# Side-chain edits in a minibinder against a Fes1 domain-containing protein

The target was a nucleotide exchange factor Fes1 domain-containing protein from Leotiomycetes.

Target sequence: MKDSMSAILSTDPEMTMEARMVAFDNFEQLIENLDNANLMEPLKLWQPLISLLSSEESDLRMMAAWCIGTAVQNNEKSQKMLFSEGGIPPLVDLAISEKETREVRRKAVYALSSALRNYQEAMNEFVDEMKDKGQKNFGIVDAGDMDAVDGIINGMREEASKSA

Starting minibinder: MATPREVYDEFLRPNRPVILPDEEEESPEVRALYRRLGRRLRALVARYEYANYKGLTEEDEERLRYDLKDIIYDELEDIEAVRAREAA

Backbone model:
Amino acid sequence: MKDSMSAILSTDPEMTMEARMVAFDNFEQLIENLDNANLMEPLKLWQPLISLLSSEESDLRMMAAWCIGTAVQNNEKSQKMLFSEGGIPPLVDLAISEKETREVRRKAVYALSSALRNYQEAMNEFVDEMKDKGQKNFGIVDAGDMDAVDGIINGMREEASKSA
Amino acid sequence: MATPREVYDEFLRPNRPVILPDEEEESPEVRALYRRLGRRLRALVARYEYANYKGLTEEDEERLRYDLKDIIYDELEDIEAVRAREAA
């Protein structure tokens, strides 16, 4: 995991985008394993991963959102880390941005779905971020109500797919 | 109480045509994406098995179904994009 992140973040001018994407693909596959996802905190990988949501390269923003969503899915410890490390606002930015590709927006919505389900603190921040950014005002949402959360996420998927 | 594998098998049955297409009708790129979908779904089931080795509560069972749908929706959008590009 740490070696893959070092390759992804490399400033070596000889590091190609193709090589970064191979390293990121390897990173994504590693964090599918729950034990590896739980190593994100002791390896100090949360801030580097979240910072990649602001990368100048759209492919790196897409992969960062994908890896975040995979790491936090059914993983309250990782959801708490994402929330406390400030990962919700940049994910909202990617999900609603008309300047992003459909792929980036879709992966941001996937990450939000994983981050918000059953984690009330992240849900409350998400609702506030959406309201503050001129989006729909969802009011109070119970993060444990799977139908309510699914309604919100499906609406975001629909919006994400509309922009070219 | 159901196991995560039992929930997945029950979930898979009505969604089989969407998740497990006829390989003869698909391009190599589309087939690779369906293999990736299968990998992602199995990894999710394994996460639940690790966390809930004695079986799922009704709430955990419901959550698993939504998490499975999240992965399917995400991957099928990529598959549809490849199909559209190939048809053009």
């Amino acid at each position: 995991m740490k070696d893959s992140m070092s390759a992804i973040l490399s400033t070596d001018p000889e590091m190609t985008m193709e090589a970064r994407m191979v390293a990121f693909d390897n990173f994504e596959q590693l964090i599918e394993n729950l034990d590896n996802a739980n190593l994100m905190e002791p390896l100090k990988l949360w801030q580097p991963l979240i910072s990649l949501l602001s990368s100048e390269e759209s492919d790196l923003r897409m992969m960062a959102a994908w890896c975040i969503g995979t790491a936090v899915q059914n993983n309250e410890k990782s959801q708490k880390m994402l929330f406390s490390e400030g990962g919700i606002p940049p994910l909202v930015d990617l999900a609603i941005s008309e300047k992003e590709t459909r792929e980036v927006r879709r992966k941001a919505v996937y990450a939000l779905s994983s981050a918000l389900r059953n984690y009330q603190e992240a849900m409350n921040e998400f609702v506030d971020e959406m309201k503050d950014k001129g989006q729909k005002n969802f009011g109070i949402v119970d993060a444990g109500d799977m139908d309510a959360v699914d309604g919100i996420i499906n609406g975001m998927r629909e919006e994400a797919s509309k922009s070219a | 109480m159901a196991t995560p594998r039992e929930v997945y098998d029950e979930f898979l049955r009505p969604n089989r045509p969407v998740i497990l297409p006829d390989e003869e009708e698909e391009s190599p790129e589309v087939r690779a994406l369906y293999r990736r979908l299968g990998r992602r779904l199995r990894a999710l089931v394994a996460r639940y098995e690790y966390a809930n080795y004695k079986g799922l509560t009704e709430e955990d069972e419901e959550r698993l179904r939504y998490d499975l749908k999240d992965i399917i929706y995400d991957e099928l959008e990529d598959i549809e994009a490849v199909r559209a590009r190939e048809a053009a």

All structures here were computer models, and every effect on binding was predicted from them rather than measured.

## Leucine at 70 and tyrosine at 78

The first variant put leucine in place of Asp70 and tyrosine in place of Asp78, both on the binder's third helix, and predicted affinity fell sharply. Asp70 had formed salt bridges with the target's Arg117 and Arg157 and a hydrogen bond with its Ser113, whereas leucine merely rested against target Tyr110 and Arg157. Tyr78 lay against target Glu103, without the aspartate's salt bridges to Arg106 and Lys107. Removing acids from this basic surface was a plausible cause, though neither edit could be blamed separately.

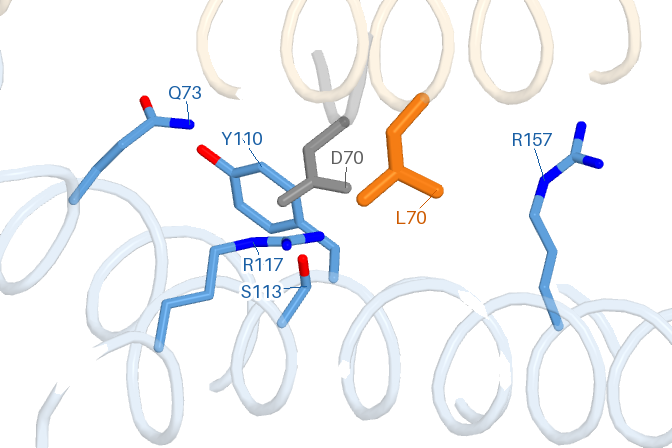
Leucine (orange) in place of binder Asp70 (gray), with target residues in blue, including Ser113, Arg117 and Arg157. Only one of the repeated predictions is pictured each time, with dashes for its possible hydrogen bonds; the text counts only contacts that most of the models share.

## Histidine at 63

Histidine in place of Arg63, on the third helix, was predicted to be neutral. It kept the arginine's contacts with the target's Asn118 and Met146 and added a hydrogen bond to Asn118. That bond brought no evident gain, and the starting design remained the parent.

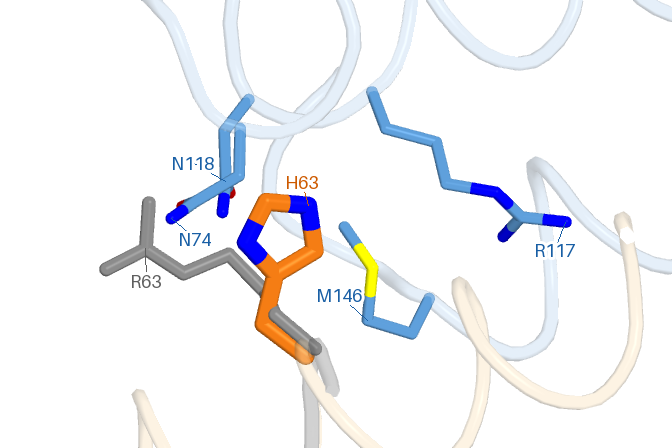
Histidine in place of binder Arg63, near target Arg117, Asn118 and Met146.

## Phenylalanine at 47

Phenylalanine in place of Arg47, on the second helix, was strongly disfavored by the calculation. The arginine had touched the target's Leu34 and hydrogen-bonded to its backbone at Ile31, Glu32, Thr70, Ala71 and Gln73. A guanidinium group can donate to several carbonyl oxygens at once, which a phenyl ring cannot do. The variant could not be placed reliably on the target, so the loss of this anchor was an inferred explanation.

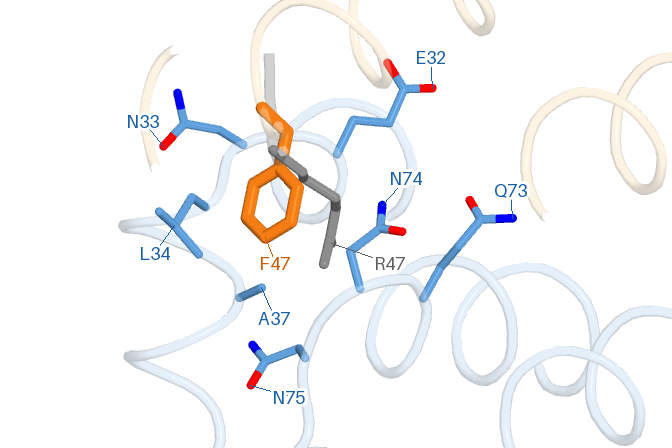
Phenylalanine in place of binder Arg47, near target Glu32, Leu34 and Gln73.

## Lysine at 39

With lysine in place of Arg39, on the second helix, predicted affinity dropped steeply. Arginine had formed salt bridges with the target's Glu28 and Glu32 and leaned on its Gln29. Lysine only grazed Gln29 and Glu32. Positive charge alone was apparently insufficient, perhaps because spanning these glutamates took arginine's longer reach and broad, planar tip.

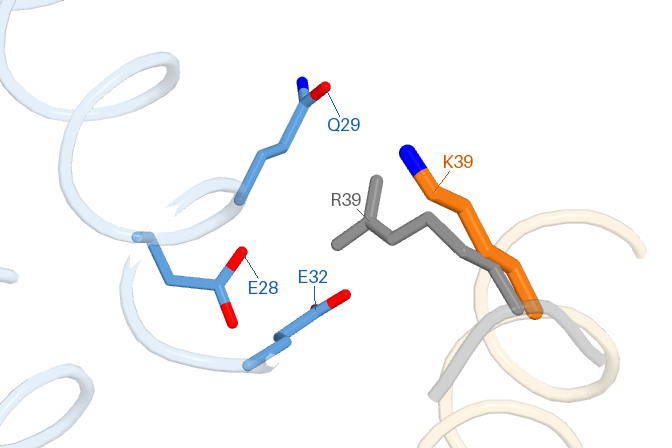
Lysine in place of binder Arg39, beside target Glu28, Gln29 and Glu32.

## Glutamine at 70 and leucine at 71

A variant with glutamine in place of Asp70 and leucine in place of Ile71 underperformed badly in silico. Gln70 hydrogen-bonded to the target's Asp150 and Arg157, but a neutral amide could not reproduce the salt bridges. Leu71 reached target Trp66, whereas isoleucine had only brushed Gln73 and Tyr110. The missing charge was a reasonable suspect, although the paired edits left this unproven.

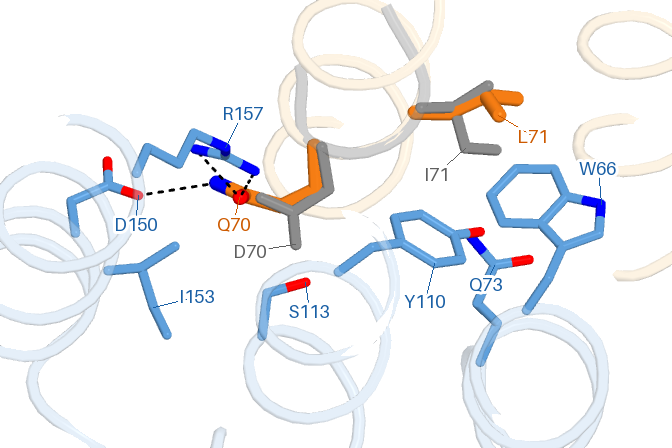
Glutamine and leucine in place of binder Asp70 and Ile71, near target Trp66, Asp150 and Arg157.

## Methionine at 40 and tyrosine at 70

Methionine in place of Arg40, on the second helix, together with tyrosine in place of Asp70, was expected to reduce affinity. Methionine preserved the contact with the target's Trp66 and removed a positive charge from beside its Lys107. Tyr70 settled against target Ser113, Ile153 and Arg157 and hydrogen-bonded to Asp150 and Asn154. These gains apparently did not offset the losses, which included Asp70's salt bridges and a hydrogen bond from binder Tyr66 to target Asp147.

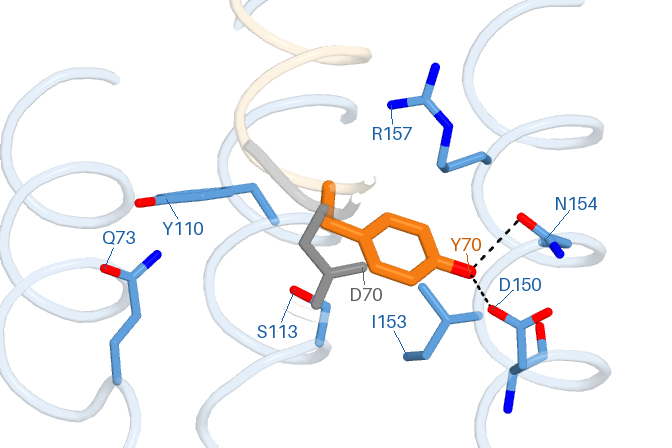
Tyrosine in place of binder Asp70, near target Asp150, Ile153, Asn154 and Arg157.

## Serine at 40 and asparagine at 78

Serine in place of Arg40, combined with asparagine in place of Asp78, was predicted to be highly deleterious. No trustworthy model of the complex emerged, so the new contacts were unknown. Serine was probably too short to cover the target's Trp66, and asparagine lacked the charge to pair with its Arg106 and Lys107. Either edit could have contributed.

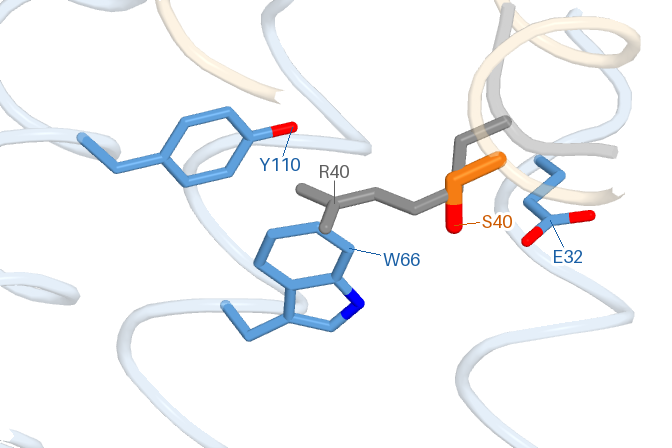
Serine in place of binder Arg40, near target Glu32, Trp66 and Tyr110.

## Glutamine at 50

Glutamine in place of Tyr50, on the second helix, left predicted affinity essentially unchanged. Tyrosine had lain against the target's Leu34 and hydrogen-bonded to its Asp35. Glutamine still touched Leu34 and bonded to that residue's backbone instead. The exchange seemed to be an even one, and the parent was retained.

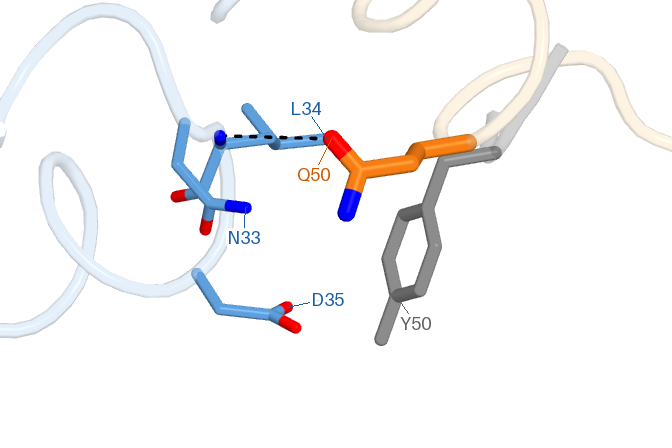
Glutamine in place of binder Tyr50, beside target Leu34 and Asp35.

## Glycine at 77 and tyrosine at 78

The calculation disfavored glycine in place of Glu77 paired with tyrosine in place of Asp78. Glycine gave up most of the glutamate's contact with the target's Arg106. Tyrosine met target Glu103 and Lys107 and hydrogen-bonded to the lysine, but the aspartate's salt bridges were gone. Glycine also tends to destabilize helices, so the cost could have come from either position.

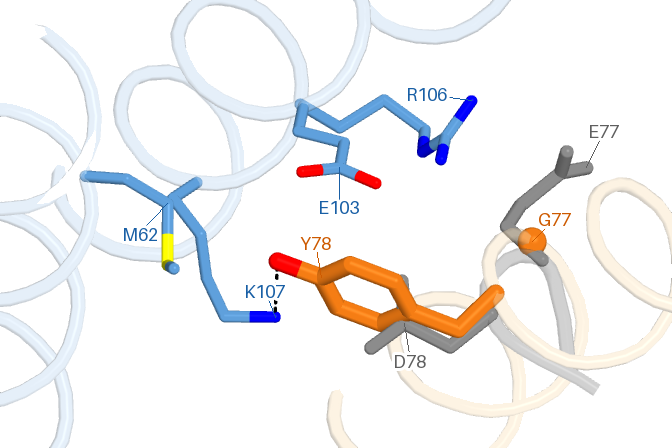
Glycine and tyrosine in place of binder Glu77 and Asp78, near target Glu103, Arg106 and Lys107.

## Glutamine at 51

Glutamine in place of Ala51, on the second helix, was expected to enhance affinity. Alanine had scarcely reached the target's Asn74. The longer glutamine lay against target Leu34 and hydrogen-bonded to both the backbone and the side chain of Asn74. It appeared to fill unused space while offering an amide suited to this polar loop. This variant became the parent.

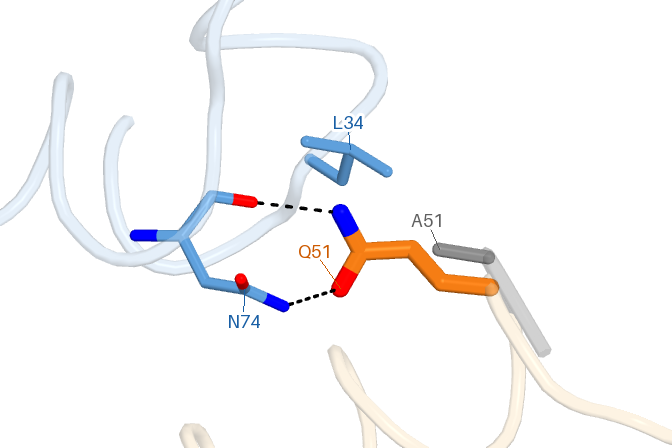
Glutamine in place of binder Ala51, with target Leu34 and Asn74.

## Glycine at 40

Predicted affinity fell a long way with glycine in place of Arg40. The arginine's contact with the target's Trp66 vanished, leaving only a faint touch on target Glu32. Binder Glu75 now reached the tryptophan, but apparently did not compensate. Along with the earlier methionine and serine variants, this suggested a need for a long side chain over the indole ring, though glycine may also have loosened the helix.

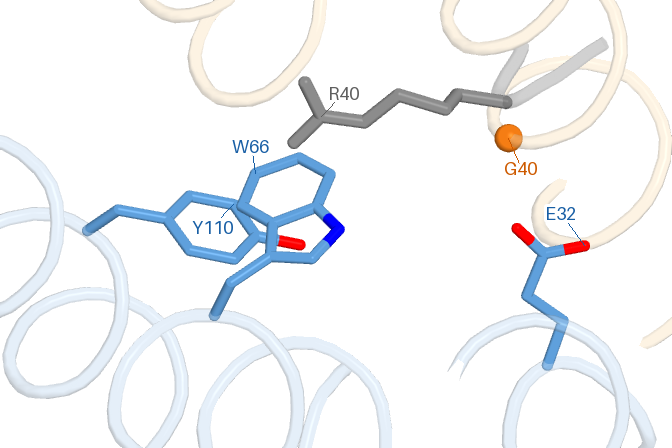
Glycine in place of binder Arg40, near target Glu32, Trp66 and Tyr110.

## Valine at 71

Valine in place of Ile71 performed about as well as the parent in silico and was not carried forward. Isoleucine had rested on the target's Gln73, while the shorter valine only skimmed Gln73 and Tyr110. Binder Glu77 also gained a salt bridge with target Arg106. The missing methyl group seemed to matter little overall.

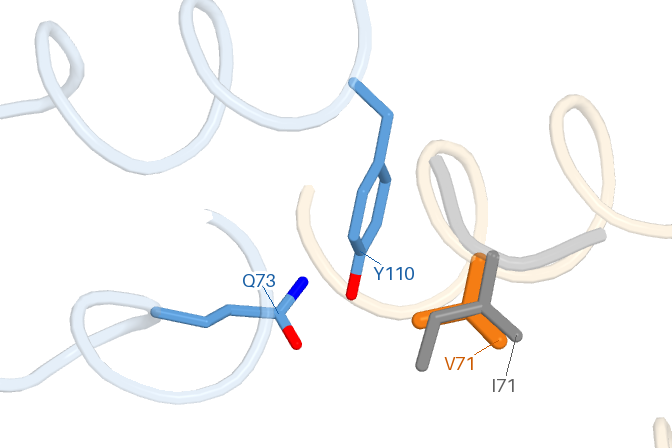
Valine in place of binder Ile71, near target Gln73 and Tyr110.

## Tyrosine at 36

Tyrosine in place of Arg36, on the second helix, was predicted to be deleterious. It retained the contact with the target's Trp66 and added a hydrogen bond to its Glu28, so the contacts did not account for the decline. Arginine's charge may have been useful near this acidic patch.

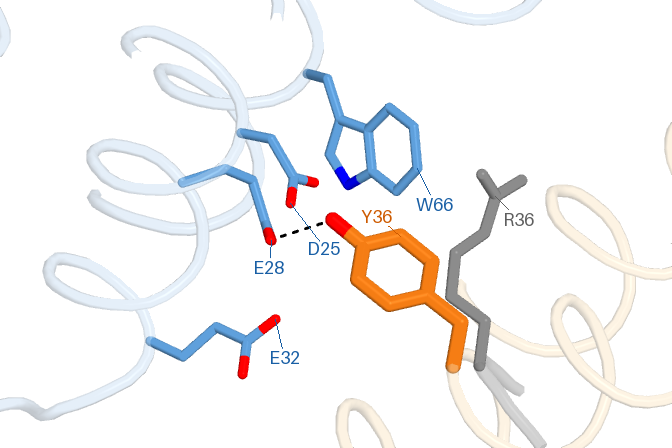
Tyrosine in place of binder Arg36, near target Asp25, Glu28, Glu32 and Trp66.

## Glutamine at 78

The calculation was indifferent to glutamine in place of Asp78, and the parent stayed. Glutamine made only marginal contact with the target's Glu103 and Arg106. Losing the salt bridges to target Arg106 and Lys107 may have been balanced by relief of the repulsion from Glu103. The charge at position 78 thus looked dispensable, hinting that the earlier paired variants had suffered from their other edit or from the particular replacement here.

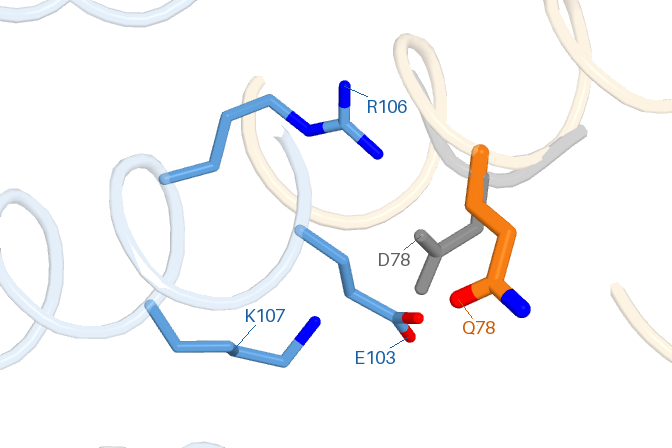
Glutamine in place of binder Asp78, near target Glu103, Arg106 and Lys107.

## Valine at 43

With valine in place of Ala43, on the second helix, the design underperformed in silico. Both residues touched the target's Glu32, but binder Arg47 lost its hydrogen bond to the backbone of target Ala71, and binder Arg39 lost contact with target Gln29. The branched side chain probably crowded a close-fitting spot and disturbed the flanking arginines.

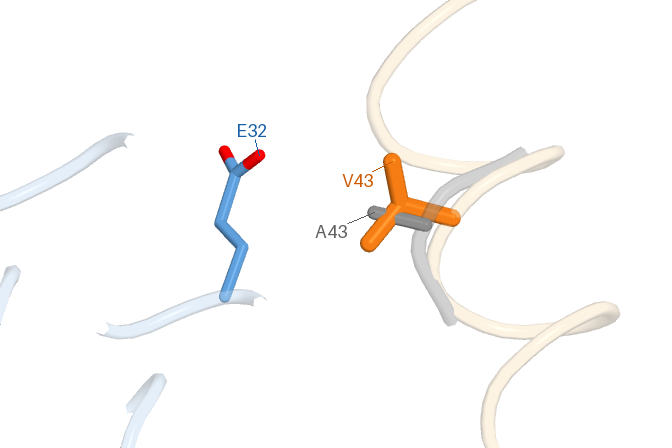
Valine in place of binder Ala43, against target Glu32.

## Phenylalanine at 48 and histidine at 63

Predicted affinity rose with phenylalanine in place of Tyr48, on the second helix, and histidine in place of Arg63. Phenylalanine rested on the target's Asn74 as tyrosine had. In this parent Arg63 had touched only target Asn118, whereas histidine hydrogen-bonded to it and also reached Arg117 and Met146. Binder Gln51 lost its bond to the Asn74 side chain but kept the one to the backbone.

Histidine alone had been neutral in the starting design, and phenylalanine was never tried alone, so the gain could not be assigned to either. Both edits passed into the new parent.

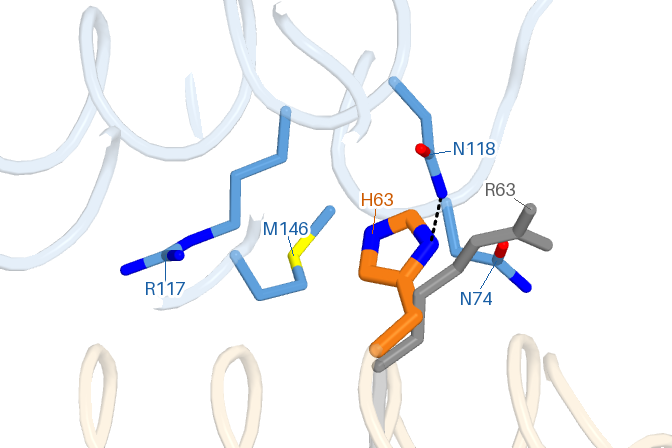
Histidine in place of binder Arg63, near target Asn74, Arg117, Asn118 and Met146.

## Glutamine at 39

Glutamine in place of Arg39 was expected to reduce affinity severely. A hydrogen bond to the target's Glu32 replaced the salt bridges to Glu28 and Glu32, and the contact with its Gln29 disappeared. Read alongside the lysine variant, this implied that the site depended on arginine's combination of charge, length and shape.

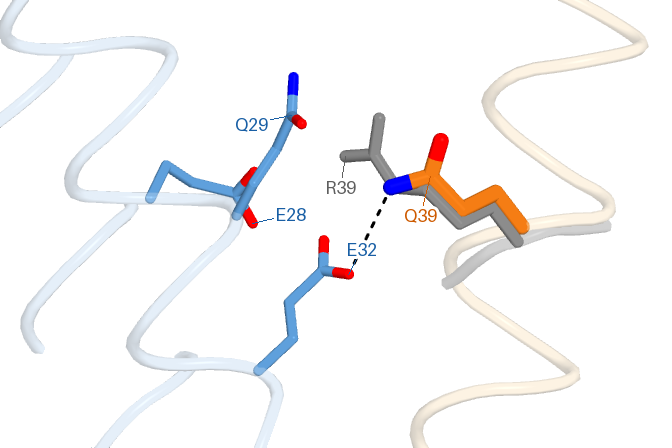
Glutamine in place of binder Arg39, beside target Glu28, Gln29 and Glu32.

## The resulting design

The best design carried phenylalanine in place of Tyr48, glutamine in place of Ala51 and histidine in place of Arg63. It outperformed the starting design in silico, and its interface was modelled with confidence.

Final minibinder: MATPREVYDEFLRPNRPVILPDEEEESPEVRALYRRLGRRLRALVARFEYQNYKGLTEEDEEHLRYDLKDIIYDELEDIEAVRAREAA

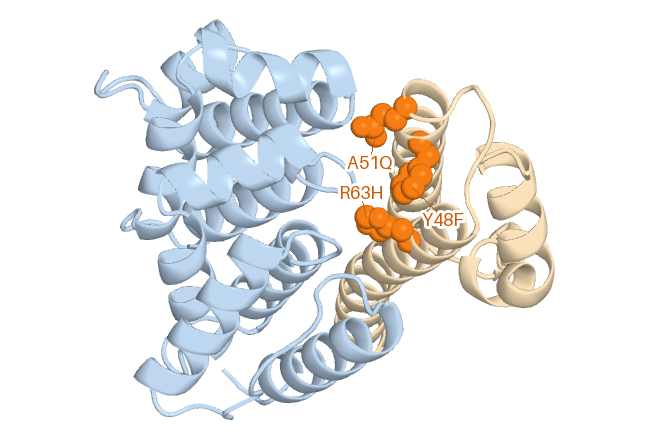
The whole final complex, with the target in pale blue, the binder in pale orange and the side chains that differ from the start as orange spheres.

## What the predictions favored for this target

On the binder's second helix, the predictions favored arginine at 39 to span the target's Glu28 and Glu32, and arginine at 47 to bond with the target's backbone. Between them, position 43 did better with alanine than with valine. Arginines at 36 and 40, lying against target Trp66, were preferred to the alternatives tried. Glutamine at 51 was the only edit predicted to help on its own, reaching target Leu34 and Asn74.

On the third helix, the predictions favored keeping aspartate at 70, opposite the target's Arg117 and Arg157, although it was only ever replaced alongside another edit. Histidine at 63, next to target Asn118, was favored in combination with phenylalanine at 48. There was more latitude at binder positions 50 and 78, which accepted glutamine, and at 71, which accepted valine.

The calculations argued against replacing the binder's anchoring arginines, even with lysine at 39, and against shrinking position 40 or enlarging position 43. They also gave no support to adding an aromatic ring at the expense of a charged residue.